# Varying a minibinder against an OmpR family response regulator

The surface covered by this binder was a largely nonpolar patch of helices and loops, rich in methionine and bordered by glutamates. It belonged to a DNA-binding response regulator of the OmpR family from Sphingomonadales.

Target sequence: MTFATSPARRSILIVEDEAMIAMMLEEFLETLGHQVRGVAATLTEARDRVRDGGFDLAILDCHLDGEEVWPIAEMLDRADIPFILSSGGAMDEVPAPFAGRPMLAKPYTIGTISDILAASGEK

Starting minibinder, 67 residues: SLPYVSVGQLARKLRDIFEEFRDTMTGAQFEAAEIIATVIRESEGNEPQLRALLRALDRIHPRRAAQ

This is the structural model for those sequences.
Amino acid sequence: MTFATSPARRSILIVEDEAMIAMMLEEFLETLGHQVRGVAATLTEARDRVRDGGFDLAILDCHLDGEEVWPIAEMLDRADIPFILSSGGAMDEVPAPFAGRPMLAKPYTIGTISDILAASGEK
Amino acid sequence: SLPYVSVGQLARKLRDIFEEFRDTMTGAQFEAAEIIATVIRESEGNEPQLRALLRALDRIHPRRAAQ
């Protein structure tokens, strides 16, 4: 896709510790025409992926295998890479610096993903 | 190749595969399974989403392709 660009096409990092959810997200994103750069199931993998780069957007599960994803969100902010939060519950655990970020509530659909990606891509 | 005639038949096939997959789950997988079951239920009439879910389940579930 190097000589023609689609306004909606993104290269996306998924940070999600549940393989079933991550694979569902990957298939949904690819159906929408996006590229999934990778899936990180742990904070260590996520740090490595962010350092490696090569993606335009990240989707971060707020709860990552009993750990918090916020160090990854801080790295993304320092790198000026936008991200969307994924949550199965209320936003009451989201620290203030990230409270206004786009949020995908589980369960999500291709439609809700498409809508939030379109809103995030209006820059 | 999947032999789909209609969106309704696709949805039934997806539900059958997922229920077979759920029979192999133990312990901590149940919360993720609940989320996926809800997504399947909300996929009625959405063929692109149903096909994406089938691809995801094929990657997760031990396939019987050797059968």

All structures and binding outcomes described here were computed, not measured.

In the starting model, binder helix 2 ran across target Met20, Ile21 and Met24 to the loop around Pro107. Binder helix 3 lay along the target helix carrying Met23, Glu27 and Phe28, and reached target Ile110. Each trial mutated the best design so far, called the parent, and was compared with it.

## Trial 1: R55M

In a word, the prediction for R55M was worse. Binder Arg55, on helix 3, had formed a salt bridge with target Glu27 and a hydrogen bond to target Thr31. Methionine still touched Glu27, but its uncharged side chain made neither polar interaction, which probably explained the decline. The starting design remained the parent.

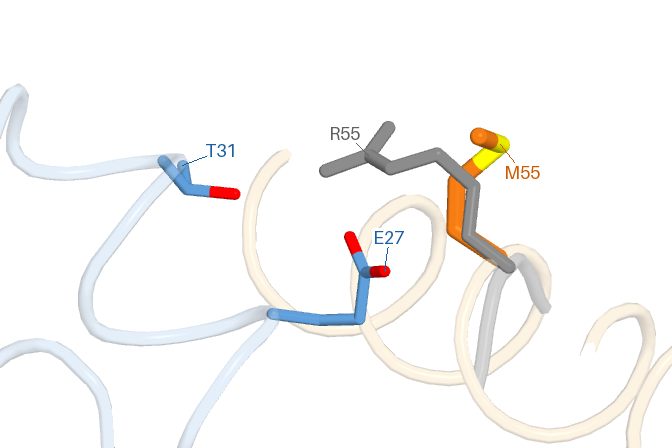
R55M beside target Glu27 and Thr31, with the old side chain in gray, the new one in orange and target residues in blue. The close-ups each come from a single predicted structure, whose polar contacts are dashed; the discussion ignores those that don't recur across predictions.

## Trial 2: Q9E/E42K

With Q9E/E42K in place, the binder was predicted to roughly match the parent. Binder position 9, on helix 1, had no consistent target contact with either side chain. On helix 2, Lys42 rested against target Thr109, which the glutamate had only grazed. The closer contact came with no evident net benefit, and neither mutation was kept.

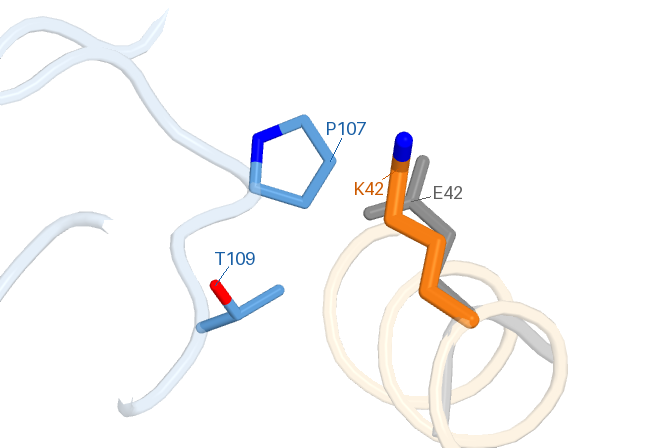
E42K near target Pro107 and Thr109.

## Trial 3: I36V

Variant I36V had a predicted affinity similar to the parent's. Binder Ile36, on helix 2, had touched target Met20 and Ile21, whereas valine, one carbon smaller, reached only Met20. The Ile21 contact therefore seemed dispensable at this position. Isoleucine stayed.

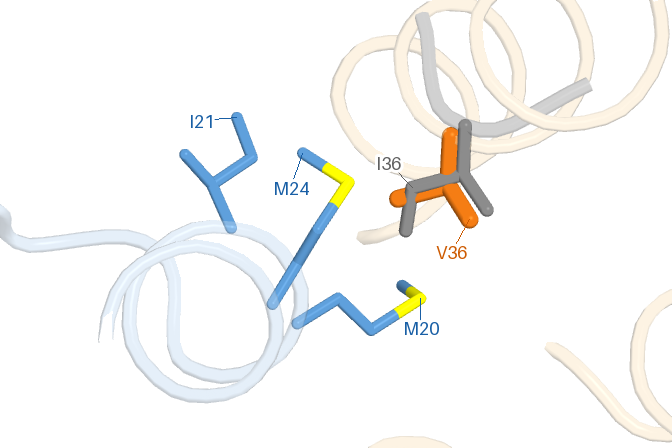
I36V with target Met20, Ile21 and Met24.

## Trial 4: T38I

The computed effect of T38I was best described as neutral. Both threonine and isoleucine at this helix 2 position lay against target Pro107. Exchanging a hydroxyl for more hydrocarbon brought no new partner within reach, suggesting that either branched side chain sufficed. The mutation was not carried forward.

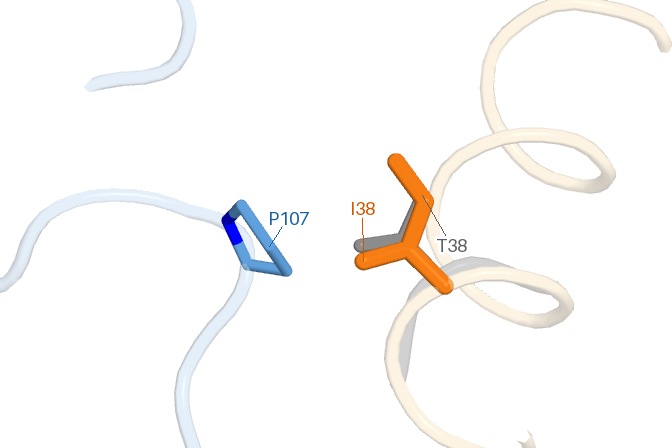
T38I beside target Pro107.

## Trial 5: Q49V

With Q49V, the binder fell far below the parent in predicted binding. Binder Gln49, on helix 3, had fitted against target Phe28, Thr109 and Ile110 and formed a hydrogen bond to the Ile110 backbone. Valine is shorter and has no amide for that bond. This was a plausible cause, although the variant could not be placed reliably on the target. Glutamine was retained.

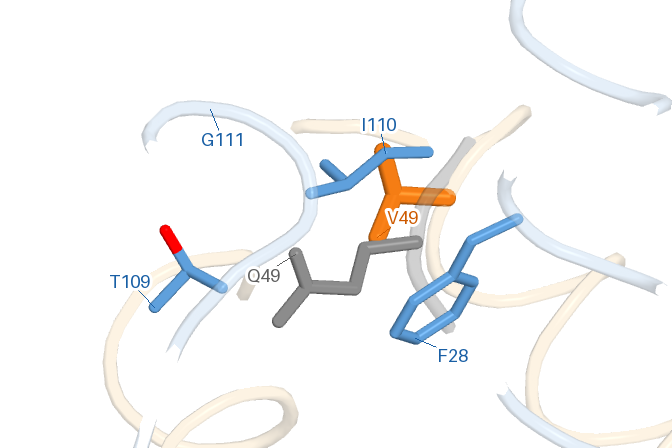
Q49V with target Phe28, Thr109, Ile110 and Gly111.

## Trial 6: I60V

The modelled affinity of variant I60V was close to that of the parent. On binder helix 3, valine preserved the contacts that isoleucine had made with target Met20 and Met23, while binder Ile36 picked up target Met24. A smaller hydrophobic residue appeared tolerable here, but the parent went unchanged.

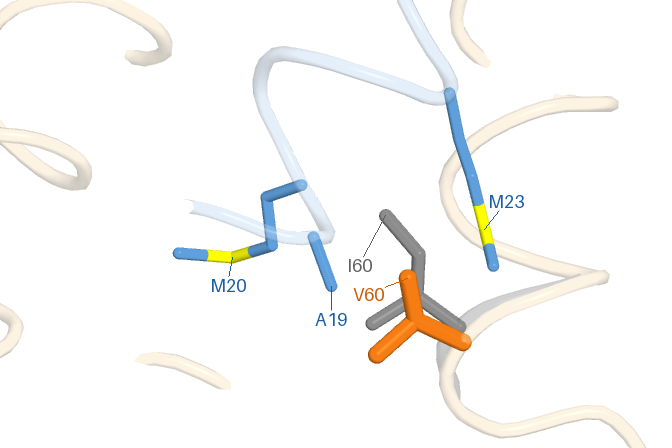
I60V near target Ala19, Met20 and Met23.

## Trial 7: I60L

For I60L, the one-word prediction was better. Binder Leu60 met the same target residues as isoleucine, Met20 and Met23, so the contacts alone did not explain the gain. Leucine branches farther from the backbone than isoleucine or valine and generally suits a helix better, which may have helped. The I60L variant became the parent.

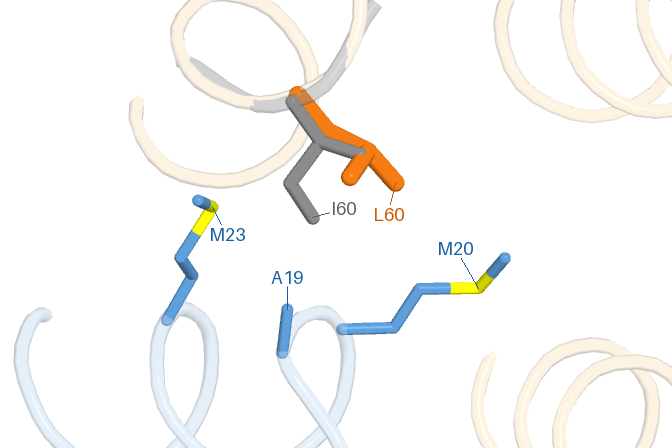
I60L near target Ala19, Met20 and Met23.

## Trial 8: R55K/L60I

Carrying R55K/L60I, the binder was predicted to underperform the parent by a wide margin. Binder Lys55 touched target Glu27 but, despite its positive charge, lost the salt bridge and the hydrogen bond to target Thr31. Binder Ile60 still met target Met20 and Met23, and binder Met25 gained contact with Met20. Undoing the previous improvement and removing arginine's guanidinium group probably both contributed. The pair was discarded.

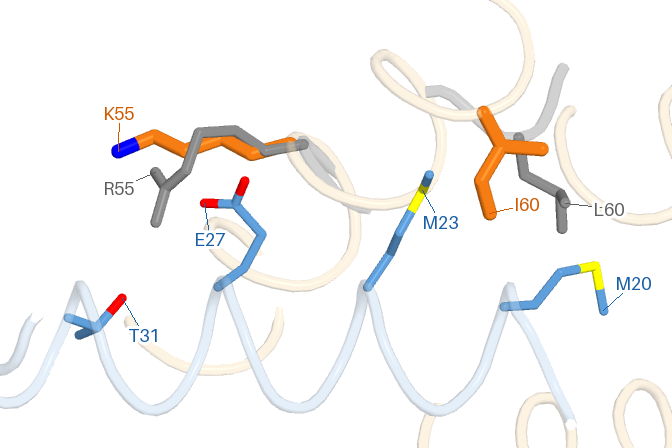
R55K/L60I with target Met20, Met23, Glu27 and Thr31.

## Trial 9: I35M

Variant I35M had lower predicted affinity than the parent. Binder Ile35, on helix 2, had contacted target Ile21, Lys106 and Pro107. The longer methionine kept these and reached target Met24 and Tyr108, while binder Met25 and Gln29 gained contact with target Met20. The wider contacts did not account for the decline, and the mutation was set aside.

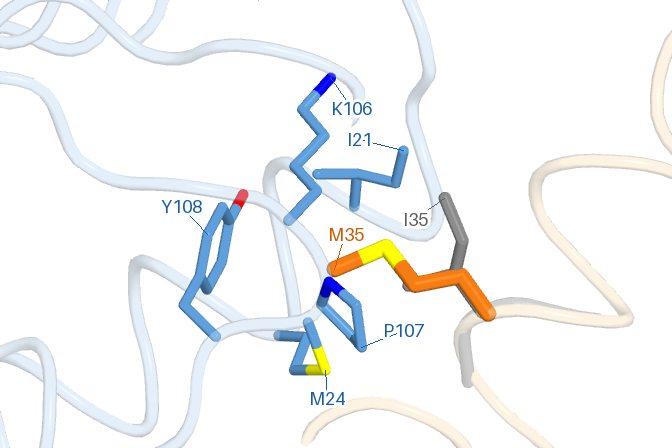
I35M among target Ile21, Met24, Lys106, Pro107 and Tyr108.

## Trial 10: A11E

The predicted result of A11E was, in short, neutral. Neither alanine nor glutamate at this position on binder helix 1 made lasting contact with the target, so the added charge was probably too remote to matter. The parent kept Ala11.

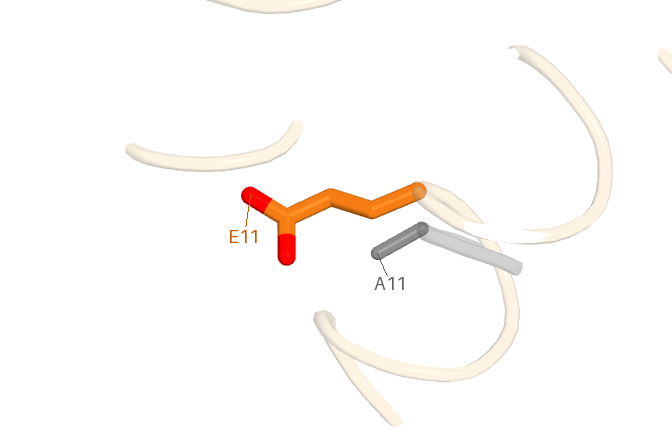
A11E, with no target residue close enough to be drawn.

## Trial 11: L53F

With L53F in place, the binder was expected to bind far more weakly than the parent. Binder Leu53, on helix 3, had nestled against target Met24 and Phe28. The variant yielded no trustworthy arrangement of the complex. Phenylalanine is also hydrophobic, but its broad, rigid ring may not have fitted the space that leucine occupied. Leucine stayed.

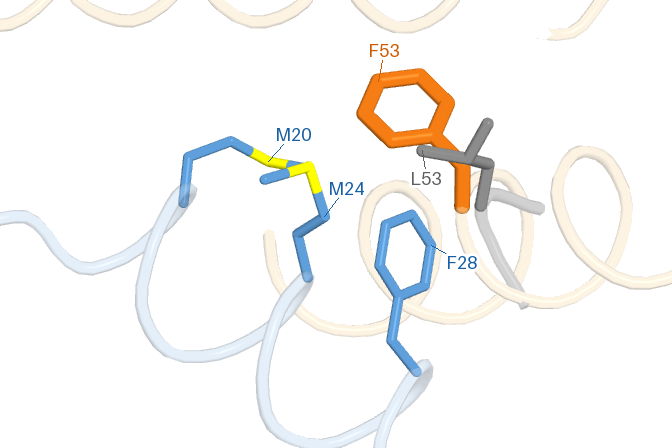
L53F with target Met20, Met24 and Phe28.

## Trial 12: R64L

Summed up in a word, the computed outcome of R64L was better. Neither side chain at this helix 3 position touched the target consistently, but contacts shifted elsewhere. Binder Gln29 gained target Met20, and binder Arg63 gained target Met23. Binder Ile35, Ile36 and Ala56 lost target Lys106, Ile21 and Met23, respectively. The benefit may have come indirectly from a change in seating, though these exchanges offered no clear explanation. R64L joined I60L in the parent.

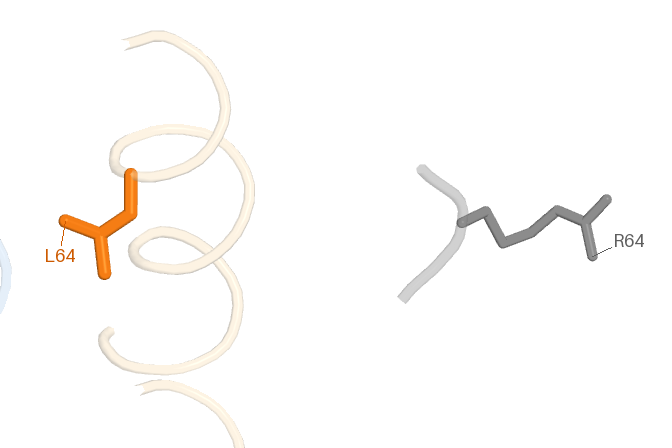
R64L, with the old binder laid onto the new pose and no target residue near enough to be drawn.

## Trial 13: V39W

Variant V39W showed far lower predicted affinity than the parent, whereas its contacts were still extensive. Binder Val39, on helix 2, had touched target Met24, Phe28 and Pro107. Tryptophan kept Met24 but exchanged the others for target Tyr108, including a hydrogen bond to its backbone. Binder Met25, Ile35 and Ile36 also gained contacts. The bulky ring probably disturbed a close fit beside Phe28, and it was rejected.

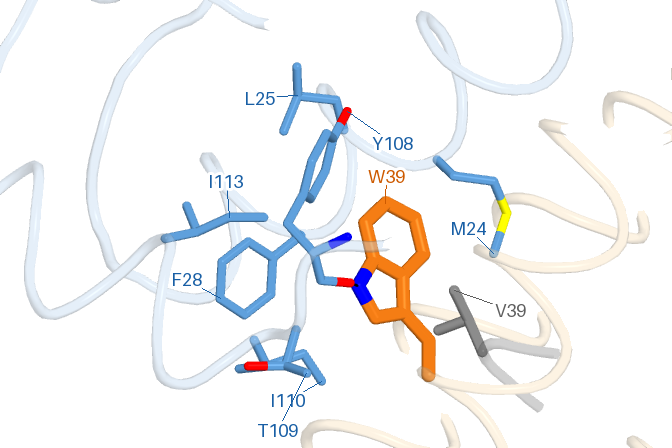
V39W among target Met24, Phe28, Tyr108 and their neighbours.

## Trial 14: F18V/I35M

With F18V/I35M in place, the binder was predicted to outperform the parent. On helix 1, Val18 gave up the contact that Phe18 had made with target Met20. Binder Met35 kept target Ile21 and Pro107 and added Met24, Lys106 and Tyr108, while binder Val39 lost Pro107.

I35M alone had reached the same residues in trial 9 and fared worse, but that parent lacked R64L, and F18V was never tried alone. The gain therefore could not be assigned to either mutation. Both were carried forward.

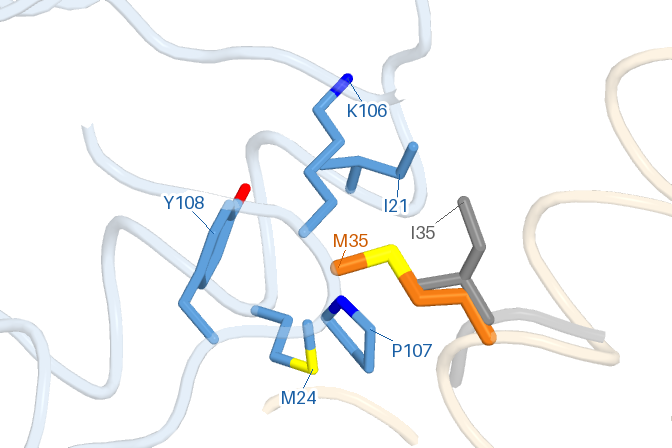
I35M with target Ile21, Met24, Lys106, Pro107 and Tyr108.

## Trial 15: Q49I

The computed affinity of variant Q49I was far below the parent's. Binder Ile49 still lay against target Phe28 and Ile110, but lost target Thr109 and the hydrogen bond to the Ile110 backbone. Together with Q49V, this suggested that a branched hydrocarbon could not replace glutamine's reach and polar tip. The parent kept Gln49.

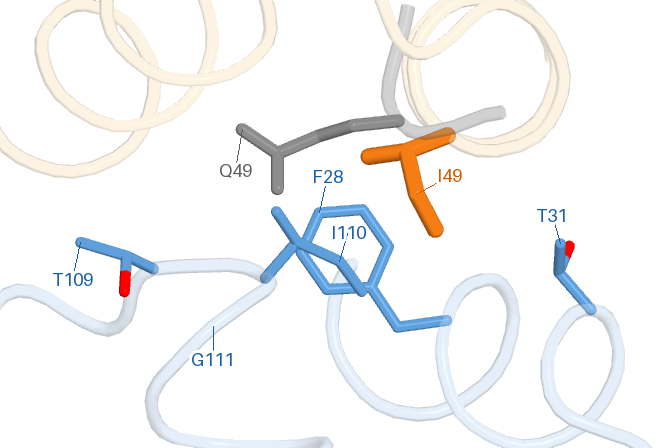
Q49I with target Phe28, Thr31, Thr109, Ile110 and Gly111.

## Trial 16: I36K/L60E

Put briefly, the prediction for I36K/L60E was far worse. Binder Ile36 and Leu60 had both rested on target Met20, and the variant gave no dependable model of the complex. Burying charges against a nonpolar methionine would be costly, a likely explanation, although the mutations were not tested separately. Neither was kept.

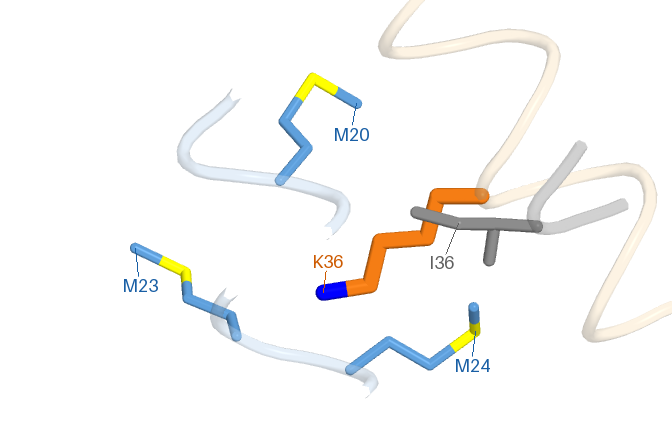
I36K near target Met20, Met23 and Met24, with the variant laid onto the earlier design's pose.

## Trial 17: A32G/V39R

With A32G/V39R, the binder trailed the parent greatly in predicted binding. Binder Ala32, on helix 2, had sat against target Glu18, Met20 and Ile21, whereas glycine only brushed Glu18 and Ile21. Binder Arg39 left target Met24 and Phe28 for Pro107 and a hydrogen bond to the Tyr108 backbone. Binder Ala56 gained target Glu27, and binder Met35 lost Pro107. Lost nonpolar packing and glycine's tendency to loosen helices could both have contributed. The parent was retained.

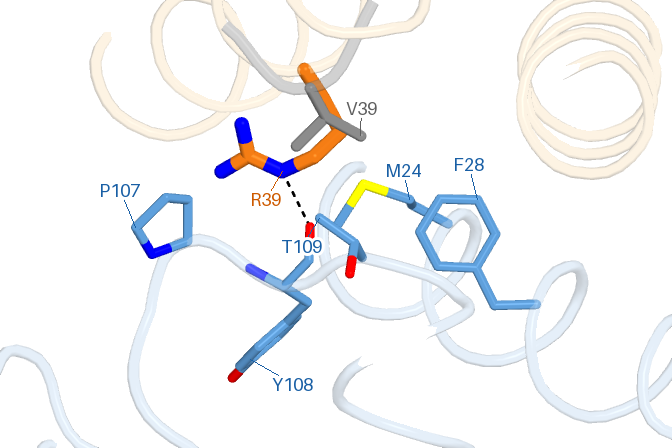
V39R among target Met24, Phe28, Pro107, Tyr108 and Thr109.

## The final design and what the target favored

The best design was the variant from trial 14, which differed from the start by F18V/I35M/I60L/R64L and was predicted to bind far better.

Final sequence: SLPYVSVGQLARKLRDIVEEFRDTMTGAQFEAAEMIATVIRESEGNEPQLRALLRALDRLHPRLAAQ

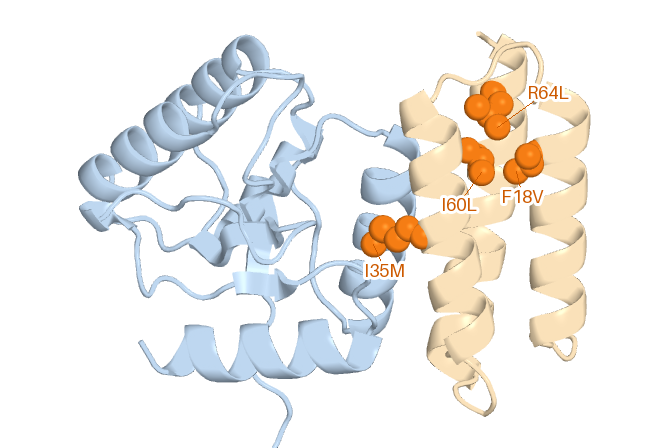
The whole final complex, with the target in pale blue, the binder in pale orange and side chains that differ from the start as orange spheres.

The predictions favored a nonpolar core of small and medium side chains on binder helices 2 and 3. Binder Ala32, Ile36 and Leu60 covered target Met20, while binder Val39 and Leu53 fitted against target Met24 and Phe28. Position 60 did best with leucine, and position 36 tolerated valine. Binder Met35 reached the target loop around Pro107, but was favored only in the design that also carried Val18 and Leu64. Leu64 itself helped without a consistent target contact.

Around this core, the predictions favored specific polar partners: binder Gln49 for the backbone of target Ile110, and binder Arg55 for target Glu27 and Thr31. Binder Arg59 formed salt bridges with target Glu26 and Glu27, although it was never varied.

The models argued against aromatic bulk at binder positions 39 and 53, and against side chains that gave up the polar bonds at 49 and 55. Charges at 36, 39 or 60 and glycine at 32 also appeared unfavorable, though these were seen only in paired mutations. Touching more of the target did not by itself improve predicted binding.